# Fitting a helical minibinder to a SUI1 domain

The surface covered by this 67-residue binder runs from a lysine-bearing helix, across a glycine-rich stretch and neighbouring strands, to a positively charged loop. It belongs to a SUI1 domain-containing protein from Pseudomonadota. All structures and binding effects here are predicted by computation, not measured.

Target sequence: MKQRNQAGSTLVYSTEAGGRMCPGCGEPVAGCRCRELAARVPATDGIVRVSHETKGRKGKGVTVVKGVALNAEGLAALGKQLKTACGTGGTVKDGVIEIQGDHRETVIAALVKQGHTVKRAGG

Starting binder: NELEELLDITQDMIDNNFRMILRADRLIERGGSPELDRIFDTLEIIQRILKRIFAIIMRMIRRARNQ

Here is the predicted structure of the unmutated complex.
């Protein structure tokens, strides 16, 4: 039986436990849902929102793109396109695209050209 | 396709340096120092150099595609 008296009784899972662990999510490969979840398209209201957020006291900020109705592969591709168009760095995490600096104009233009309905958020 | 591989590597460096800039900025926010300021300023210089390299590679790729 499993220990019921321990909250968060996470098995200290050994890599030799008769199954490989998924490097992406940490679940056993047989029960891994990474491909299934990566295919999911986030529920949105159909409006892509672009904002600029100042991070810290010295940073030049980050252009943030939320609400894109694309799966993980599509978001990664869009993120790459936006980074190239802006000539800067960026990341994609948890359905949000972050582009270094204030590139709201370039990002909005690119998204509109691709057929997205886009609004400036926060201003 | 060696230029495209170089471009991808350069983009990865830009993204990693961007993450370093974000981390340095958070450290400064918590309690800055002249050393942290120097690190941040150096990372910004590196970012400008990497972006310049990226732009050069992009121009080379565009020229090759026009041939």

The binder's first helix reaches from target Lys80 and Lys83, over Thr88 to Thr91, to the loop spanning Lys55 to Lys60. Its second helix meets that loop and target Thr88 and Gln100. Each variant is built on and compared with the reference, the best design so far.

## Asp25 to Ile and Asp41 to Lys

Binder Asp25 touches target Gly56 and hydrogen-bonds to the backbone of Lys58 and Gly59, while binder Asp41 forms a salt bridge with Lys58. The pair of substitutions is predicted to diminish binding greatly, and no reliable complex emerges. Isoleucine's side chain cannot hydrogen-bond, and lysine brings positive charge to a positive loop, so either could be responsible.

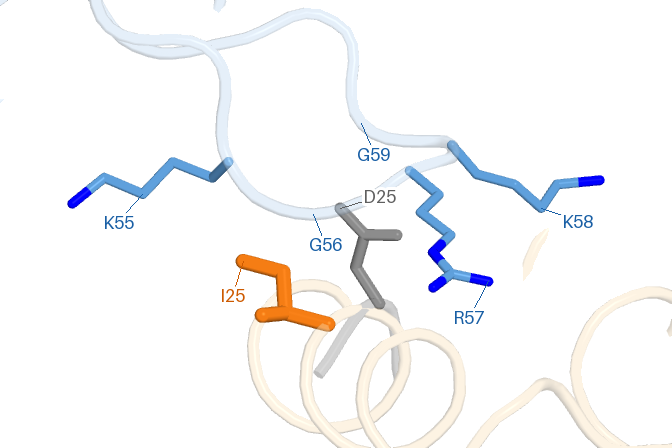
Asp25 to Ile, overlaid on the earlier pose near target Lys55 to Gly59, with the old side chain gray, the new one orange and target residues blue. Here and below, any dashes link polar atoms that lie close in one sampled model; a bond that most other predictions lack is treated as absent in the text.

## Gln11 to Val

Binder Gln11 lies against target Lys83 and hydrogen-bonds to the Thr88 backbone. Valine is predicted to be deleterious, and the binder's placement becomes uncertain. This short, nonpolar side chain probably lacks both the reach and the hydrogen bond that glutamine supplies.

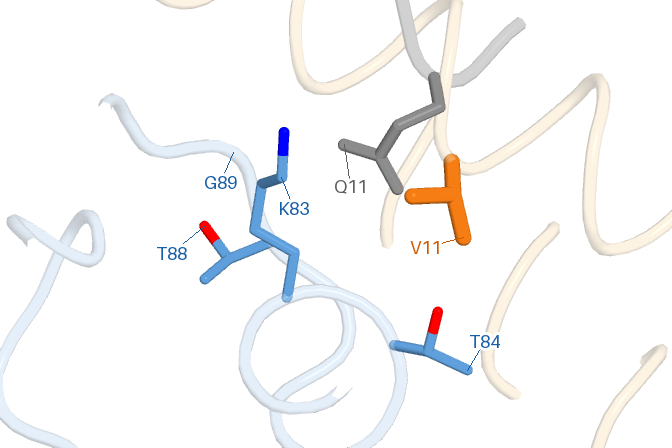
Gln11 to Val beside target Lys83, Thr84 and Thr88.

## Arg26 to Glu

Binder Arg26 has no lasting contact with the target. Glutamate is predicted to boost binding, and this variant becomes the reference. Glu26 makes no regular contact either, but binder Leu22 now meets target Lys55, and binder Ile28 meets Lys58. The effect may be indirect, with a more negative binder better suited to a positive surface.

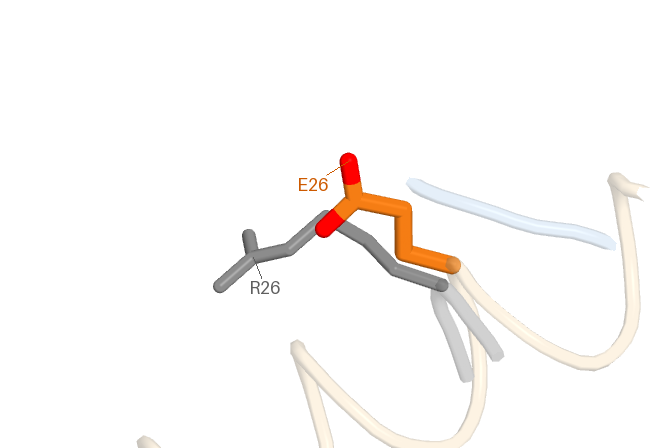
Arg26 to Glu, with no target residue close enough to draw.

## Phe18 to His and Asp25 to Ser

Binder Phe18 covers target Val62, Gly89 to Thr91 and Gln100, while binder Asp25 bonds to the backbone from Arg57 to Gly59. The variant is predicted to bind far more weakly, without a dependable binding arrangement. Histidine is smaller and more polar than phenylalanine, and serine is shorter than aspartate and uncharged, so both patches may suffer.

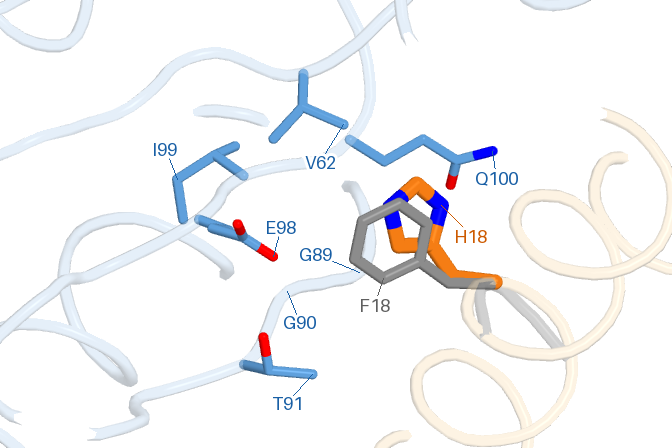
Phe18 to His, overlaid on the earlier pose near target Val62, Gly90 and Gln100.

## Glu29 to Tyr and Asp41 to Tyr

Binder Glu29 grazes target Lys55 to Arg57, and binder Asp41 pairs with Lys58. The tyrosines are predicted to diminish binding. Tyr29 rests against target Arg57, but Tyr41 finds no partner. The new packing apparently fails to repay the loss of negative charge and the salt bridge.

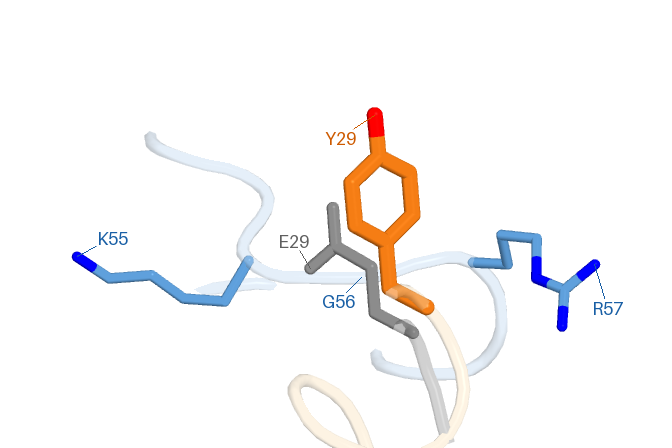
Glu29 to Tyr beside target Lys55, Gly56 and Arg57.

## Leu22 to Ala and Asp41 to Met

Binder Leu22 touches target Lys55 and Val62, and binder Asp41 bridges to Lys58. These substitutions are predicted to be strongly deleterious. Neither new side chain holds the target, and binder Phe18 and Asp25 lose some contacts. Gains by binder Ile14 and Phe54 seem insufficient to offset the missing packing and charge pairing.

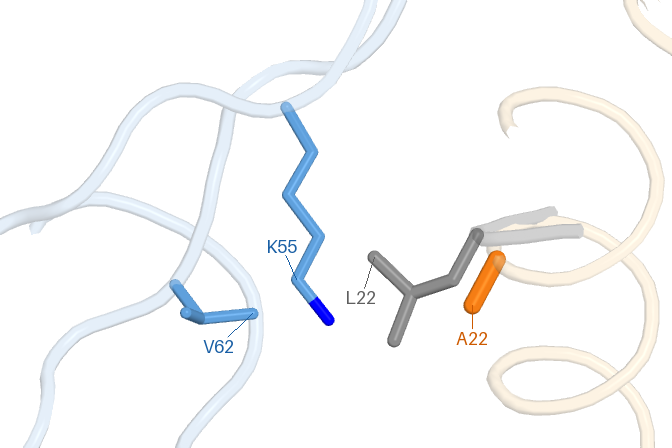
Leu22 to Ala near target Lys55 and Val62.

## Lys51 to Gln

Binder Lys51 leans on target Thr88 and hydrogen-bonds to it. Glutamine is predicted to diminish binding sharply. It keeps both interactions and adds a hydrogen bond to target Gln100, so local contacts do not explain the result. Farther away, the binder trades some contacts with target Lys55 and Lys58 for others with Arg57, suggesting a shifted fit.

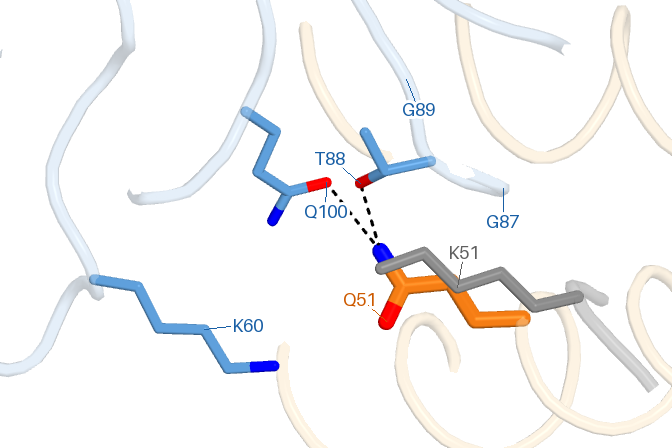
Lys51 to Gln near target Lys60, Thr88 and Gln100.

## Phe40 to Tyr and Lys51 to Gln

Binder Phe40 sits against target Lys58 and Gly59, and binder Lys51 against Thr88. This variant is predicted to bind much more weakly. Tyr40 loses Gly59, Gln51 bonds to Thr88 and Gln100, and binder Leu22 and Asp25 lose loop contacts. Because Gln51 alone fares poorly, tyrosine need not be the cause.

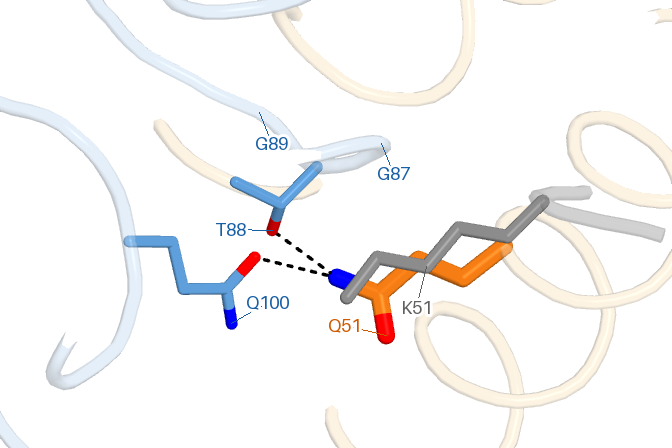
Lys51 to Gln beside target Gly87 to Gly89 and Gln100.

## Phe18 to Leu and Phe54 to Tyr

Binder Phe18 spreads over the target patch around Gly90, whereas binder Phe54 has no persistent contact. The combination is predicted to be highly deleterious. Leu18 retains only target Gly89 and Gln100, and Tyr54 just brushes Thr84. Glycines leave backbone exposed, which a flat ring plausibly covers better than leucine, although that substitution is not isolated here.

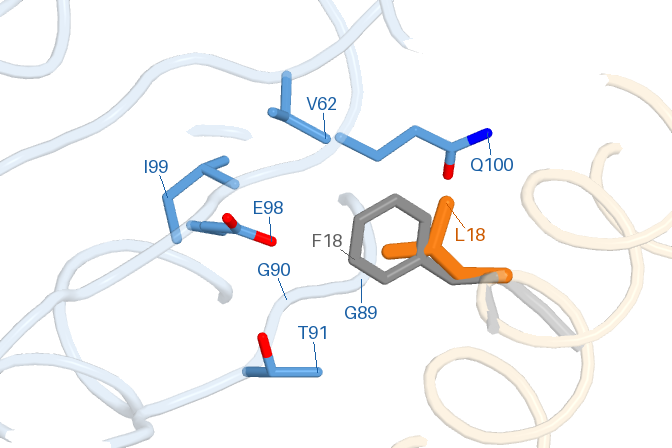
Phe18 to Leu near target Val62, Gly89 to Thr91 and Gln100.

## Ile14 to Met and Lys51 to Gln

Binder Ile14 only skims target Thr88 and Gly89, while binder Lys51 bonds to Thr88. Together the substitutions are predicted to boost binding, and both enter the reference. Met14 settles against target Gly87 and Thr88, Gln51 keeps the Thr88 bond, and binder Phe54 gains Thr84 and Gly87, though some loop contacts disappear.

Gln51 alone fares much worse on the same background, so methionine accounts for the rescue, probably by reaching farther than isoleucine. Whether Met14 needs Gln51 is untested.

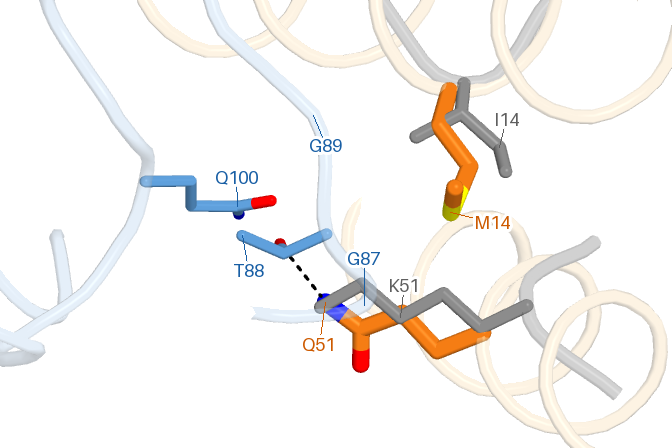
Ile14 to Met and Lys51 to Gln around target Gly87 to Gly89 and Gln100.

## Gln11 to His and Ile28 to Met

Binder Gln11 contacts target Lys83 and the Thr88 backbone, and the backbone of binder Ile28 bonds to Arg57. The variant is predicted to bind far more weakly. His11 keeps glutamine's contacts and adds target Thr84, while Met28 meets Lys58. Binder Met14 loses target Gly87, but the contacts do not clearly explain so large a drop.

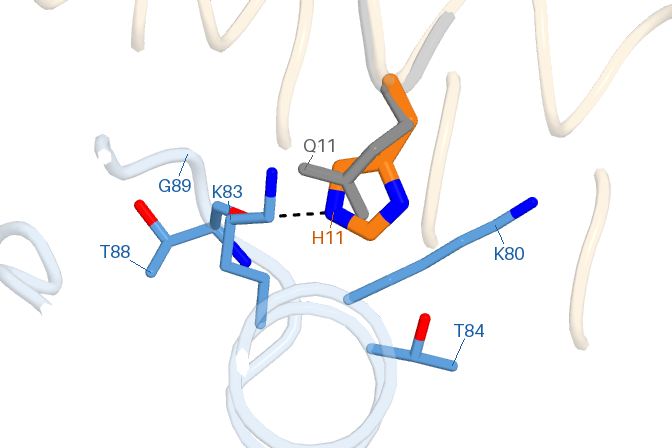
Gln11 to His near target Lys83, Thr84 and Thr88.

## Arg23 to Met

Binder Arg23 makes no sustained target contact. Methionine is predicted to be neutral and is not carried forward. It also stays clear of the target, suggesting that removing a positive charge does not help at every position.

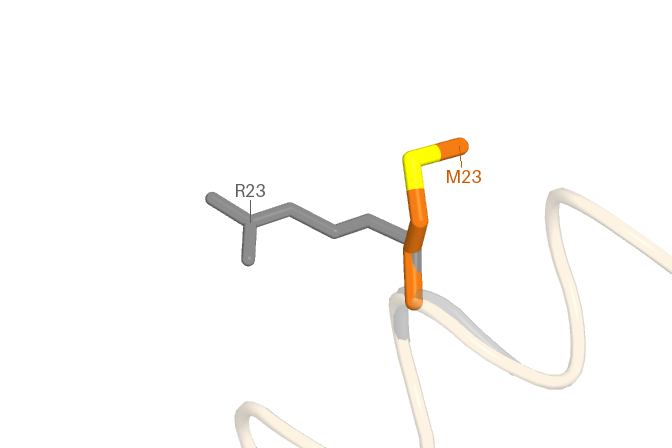
Arg23 to Met, with no target residue near enough to show.

## Asp15 to Val

Binder Asp15 rests on target Lys83, forms a salt bridge with it and hydrogen-bonds to the Gly90 backbone. Valine is predicted to diminish binding severely, leaving no well-defined complex. A nonpolar side chain presumably cannot replace this link between the target's helix and strand.

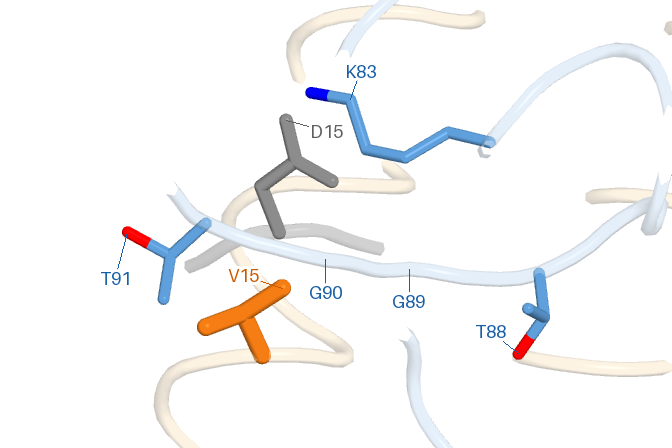
Asp15 to Val near target Lys83 and Gly90.

## Asp8 to Tyr and Glu44 to Gln

Binder Asp8 forms a salt bridge with target Lys80, and binder Glu44 lightly contacts Lys60 and Gln100. The pair is predicted to be deleterious. Tyr8 merely grazes Lys80, and Gln44 skims Gly59 and Gln100. Each removes a negative charge near a target lysine, a plausible cost.

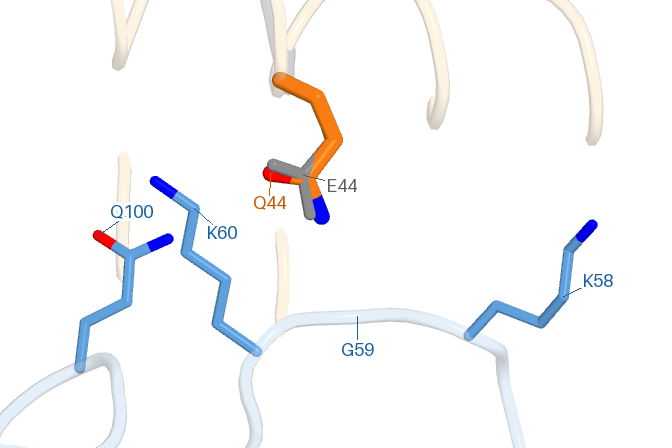
Glu44 to Gln near target Lys58 to Lys60 and Gln100.

## Asp8 to Tyr and Phe54 to Trp

Binder Asp8 pairs with target Lys80, while binder Phe54 lies on Thr84 and Gly87. This variant is predicted to bind more weakly. Tyr8 loses Lys80, and although Trp54 keeps its partners, binder Met14 loses Gly87 and binder Met58 loses Thr84. The missing salt bridge is common to both Tyr8 variants, but tryptophan's bulk may contribute.

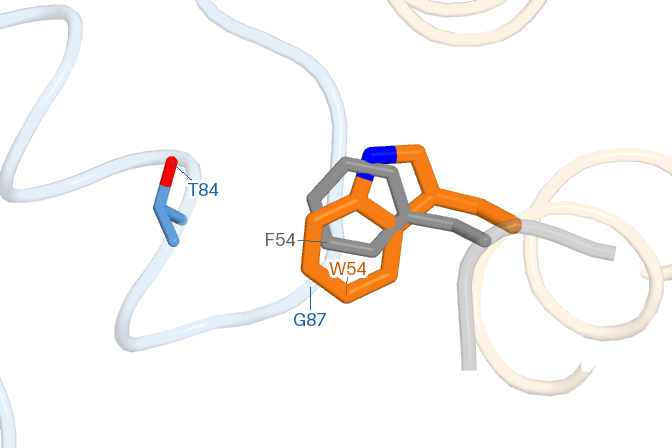
Phe54 to Trp beside target Thr84 and Gly87.

## Gln51 to Arg

Binder Gln51 touches and hydrogen-bonds to target Thr88. Arginine is predicted to diminish binding. It still touches Thr88 but loses the bond and comes close to target Lys60, where like charges probably repel.

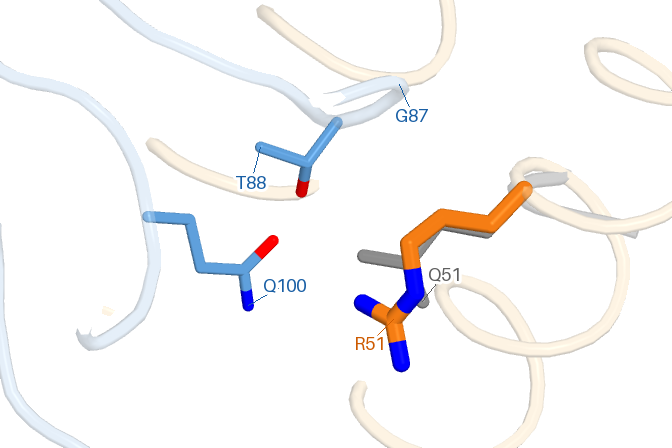
Gln51 to Arg near target Gly87, Thr88 and Gln100.

## Asp15 to Pro

Binder Asp15 links target Lys83 to the Gly90 backbone. Proline is predicted to be strongly deleterious, and the binder cannot be placed reliably. Proline may distort the helix, but valine also fares badly here, so losing aspartate's interactions is the simpler shared explanation.

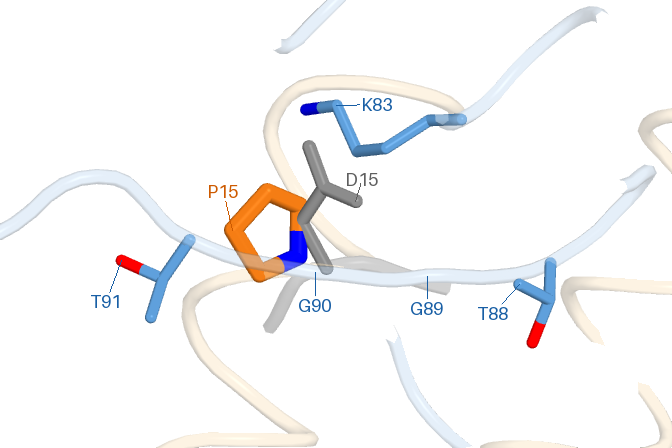
Asp15 to Pro near target Lys83 and Thr88 to Thr91.

## Asp25 to Gln and Pro34 to Arg

In this reference, binder Asp25 bonds only to the target Gly56 backbone, and binder Pro34 has no stable contact. The variant is predicted to bind more tightly and becomes the reference. Gln25 lies along target Lys55 and bonds to the backbone of Lys55 and Lys58. Binder Leu22 regains Lys55, and binder Phe40 regains Gly59.

Glutamine's longer polar side chain may suit the loop better. Arg34 stays off the target, but an effect on the binder's own helix cannot be excluded.

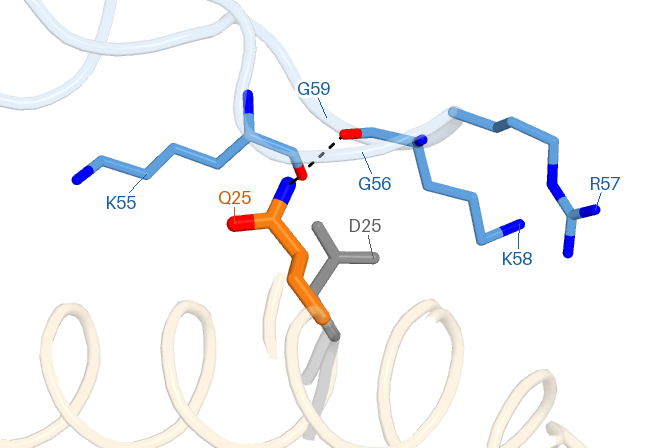
Asp25 to Gln beside target Lys55 to Gly59.

## Met14 to Lys

Binder Met14 nestles against target Gly87 and Thr88. Lysine is predicted to diminish binding greatly, and no trustworthy arrangement remains. Its reach resembles methionine's, so the likely problem is a positive charge buried on an already positive surface.

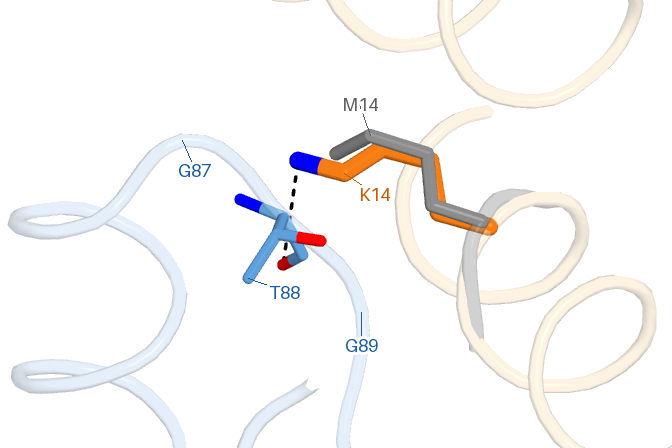
Met14 to Lys near target Gly87, Thr88 and Gly89.

## The resulting design

The best design carries Ile14 to Met, Asp25 to Gln, Arg26 to Glu, Pro34 to Arg and Lys51 to Gln. It is predicted to bind far more tightly than the start, with a confidently modelled interface.

Final binder: NELEELLDITQDMMDNNFRMILRAQELIERGGSRELDRIFDTLEIIQRILQRIFAIIMRMIRRARNQ

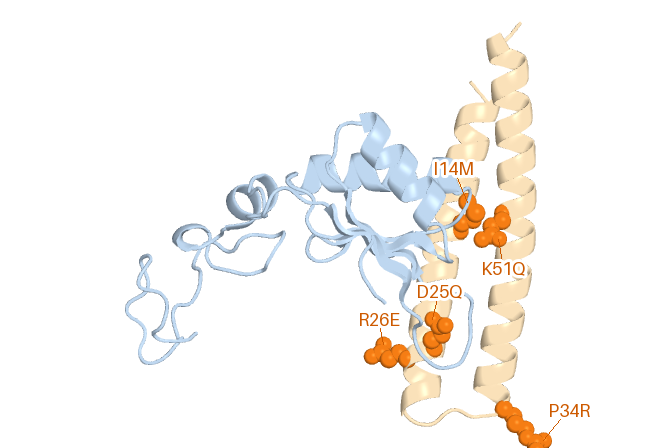
The final complex, with the target pale blue, the binder pale orange and side chains that differ from the start as orange spheres.

## What this target wants from a binder

The predictions favor a nonpolar centre over the target's glycine-rich stretch. Binder Met14 supplies flexible, uncharged reach and Phe18 a broad ring, although Phe18 is only tested in paired substitutions. Binder Phe54 and Met58 extend this patch to target Thr84.

Around that centre, the favored binder residues are polar: Asp15 for target Lys83 and Gly90, Gln11 for the Thr88 backbone, and Gln51, when accompanied by Met14, for Thr88. Binder Gln47 bonds to target Gln100 but is never varied. At the target's positive loop, the best model uses a hydrogen-bonding Gln25 flanked by Leu22 and Phe40. Binder Asp8, Asp41 and Glu44 pair with target Lys80, Lys58 and Lys60, and Glu26 is favored without direct contact.

The predictions argue against valine at binder position 11, valine or proline at 15, lysine at 14 and arginine at 51. Less directly, they also discourage shrinking Phe18 or Leu22 and removing the acids that face target lysines.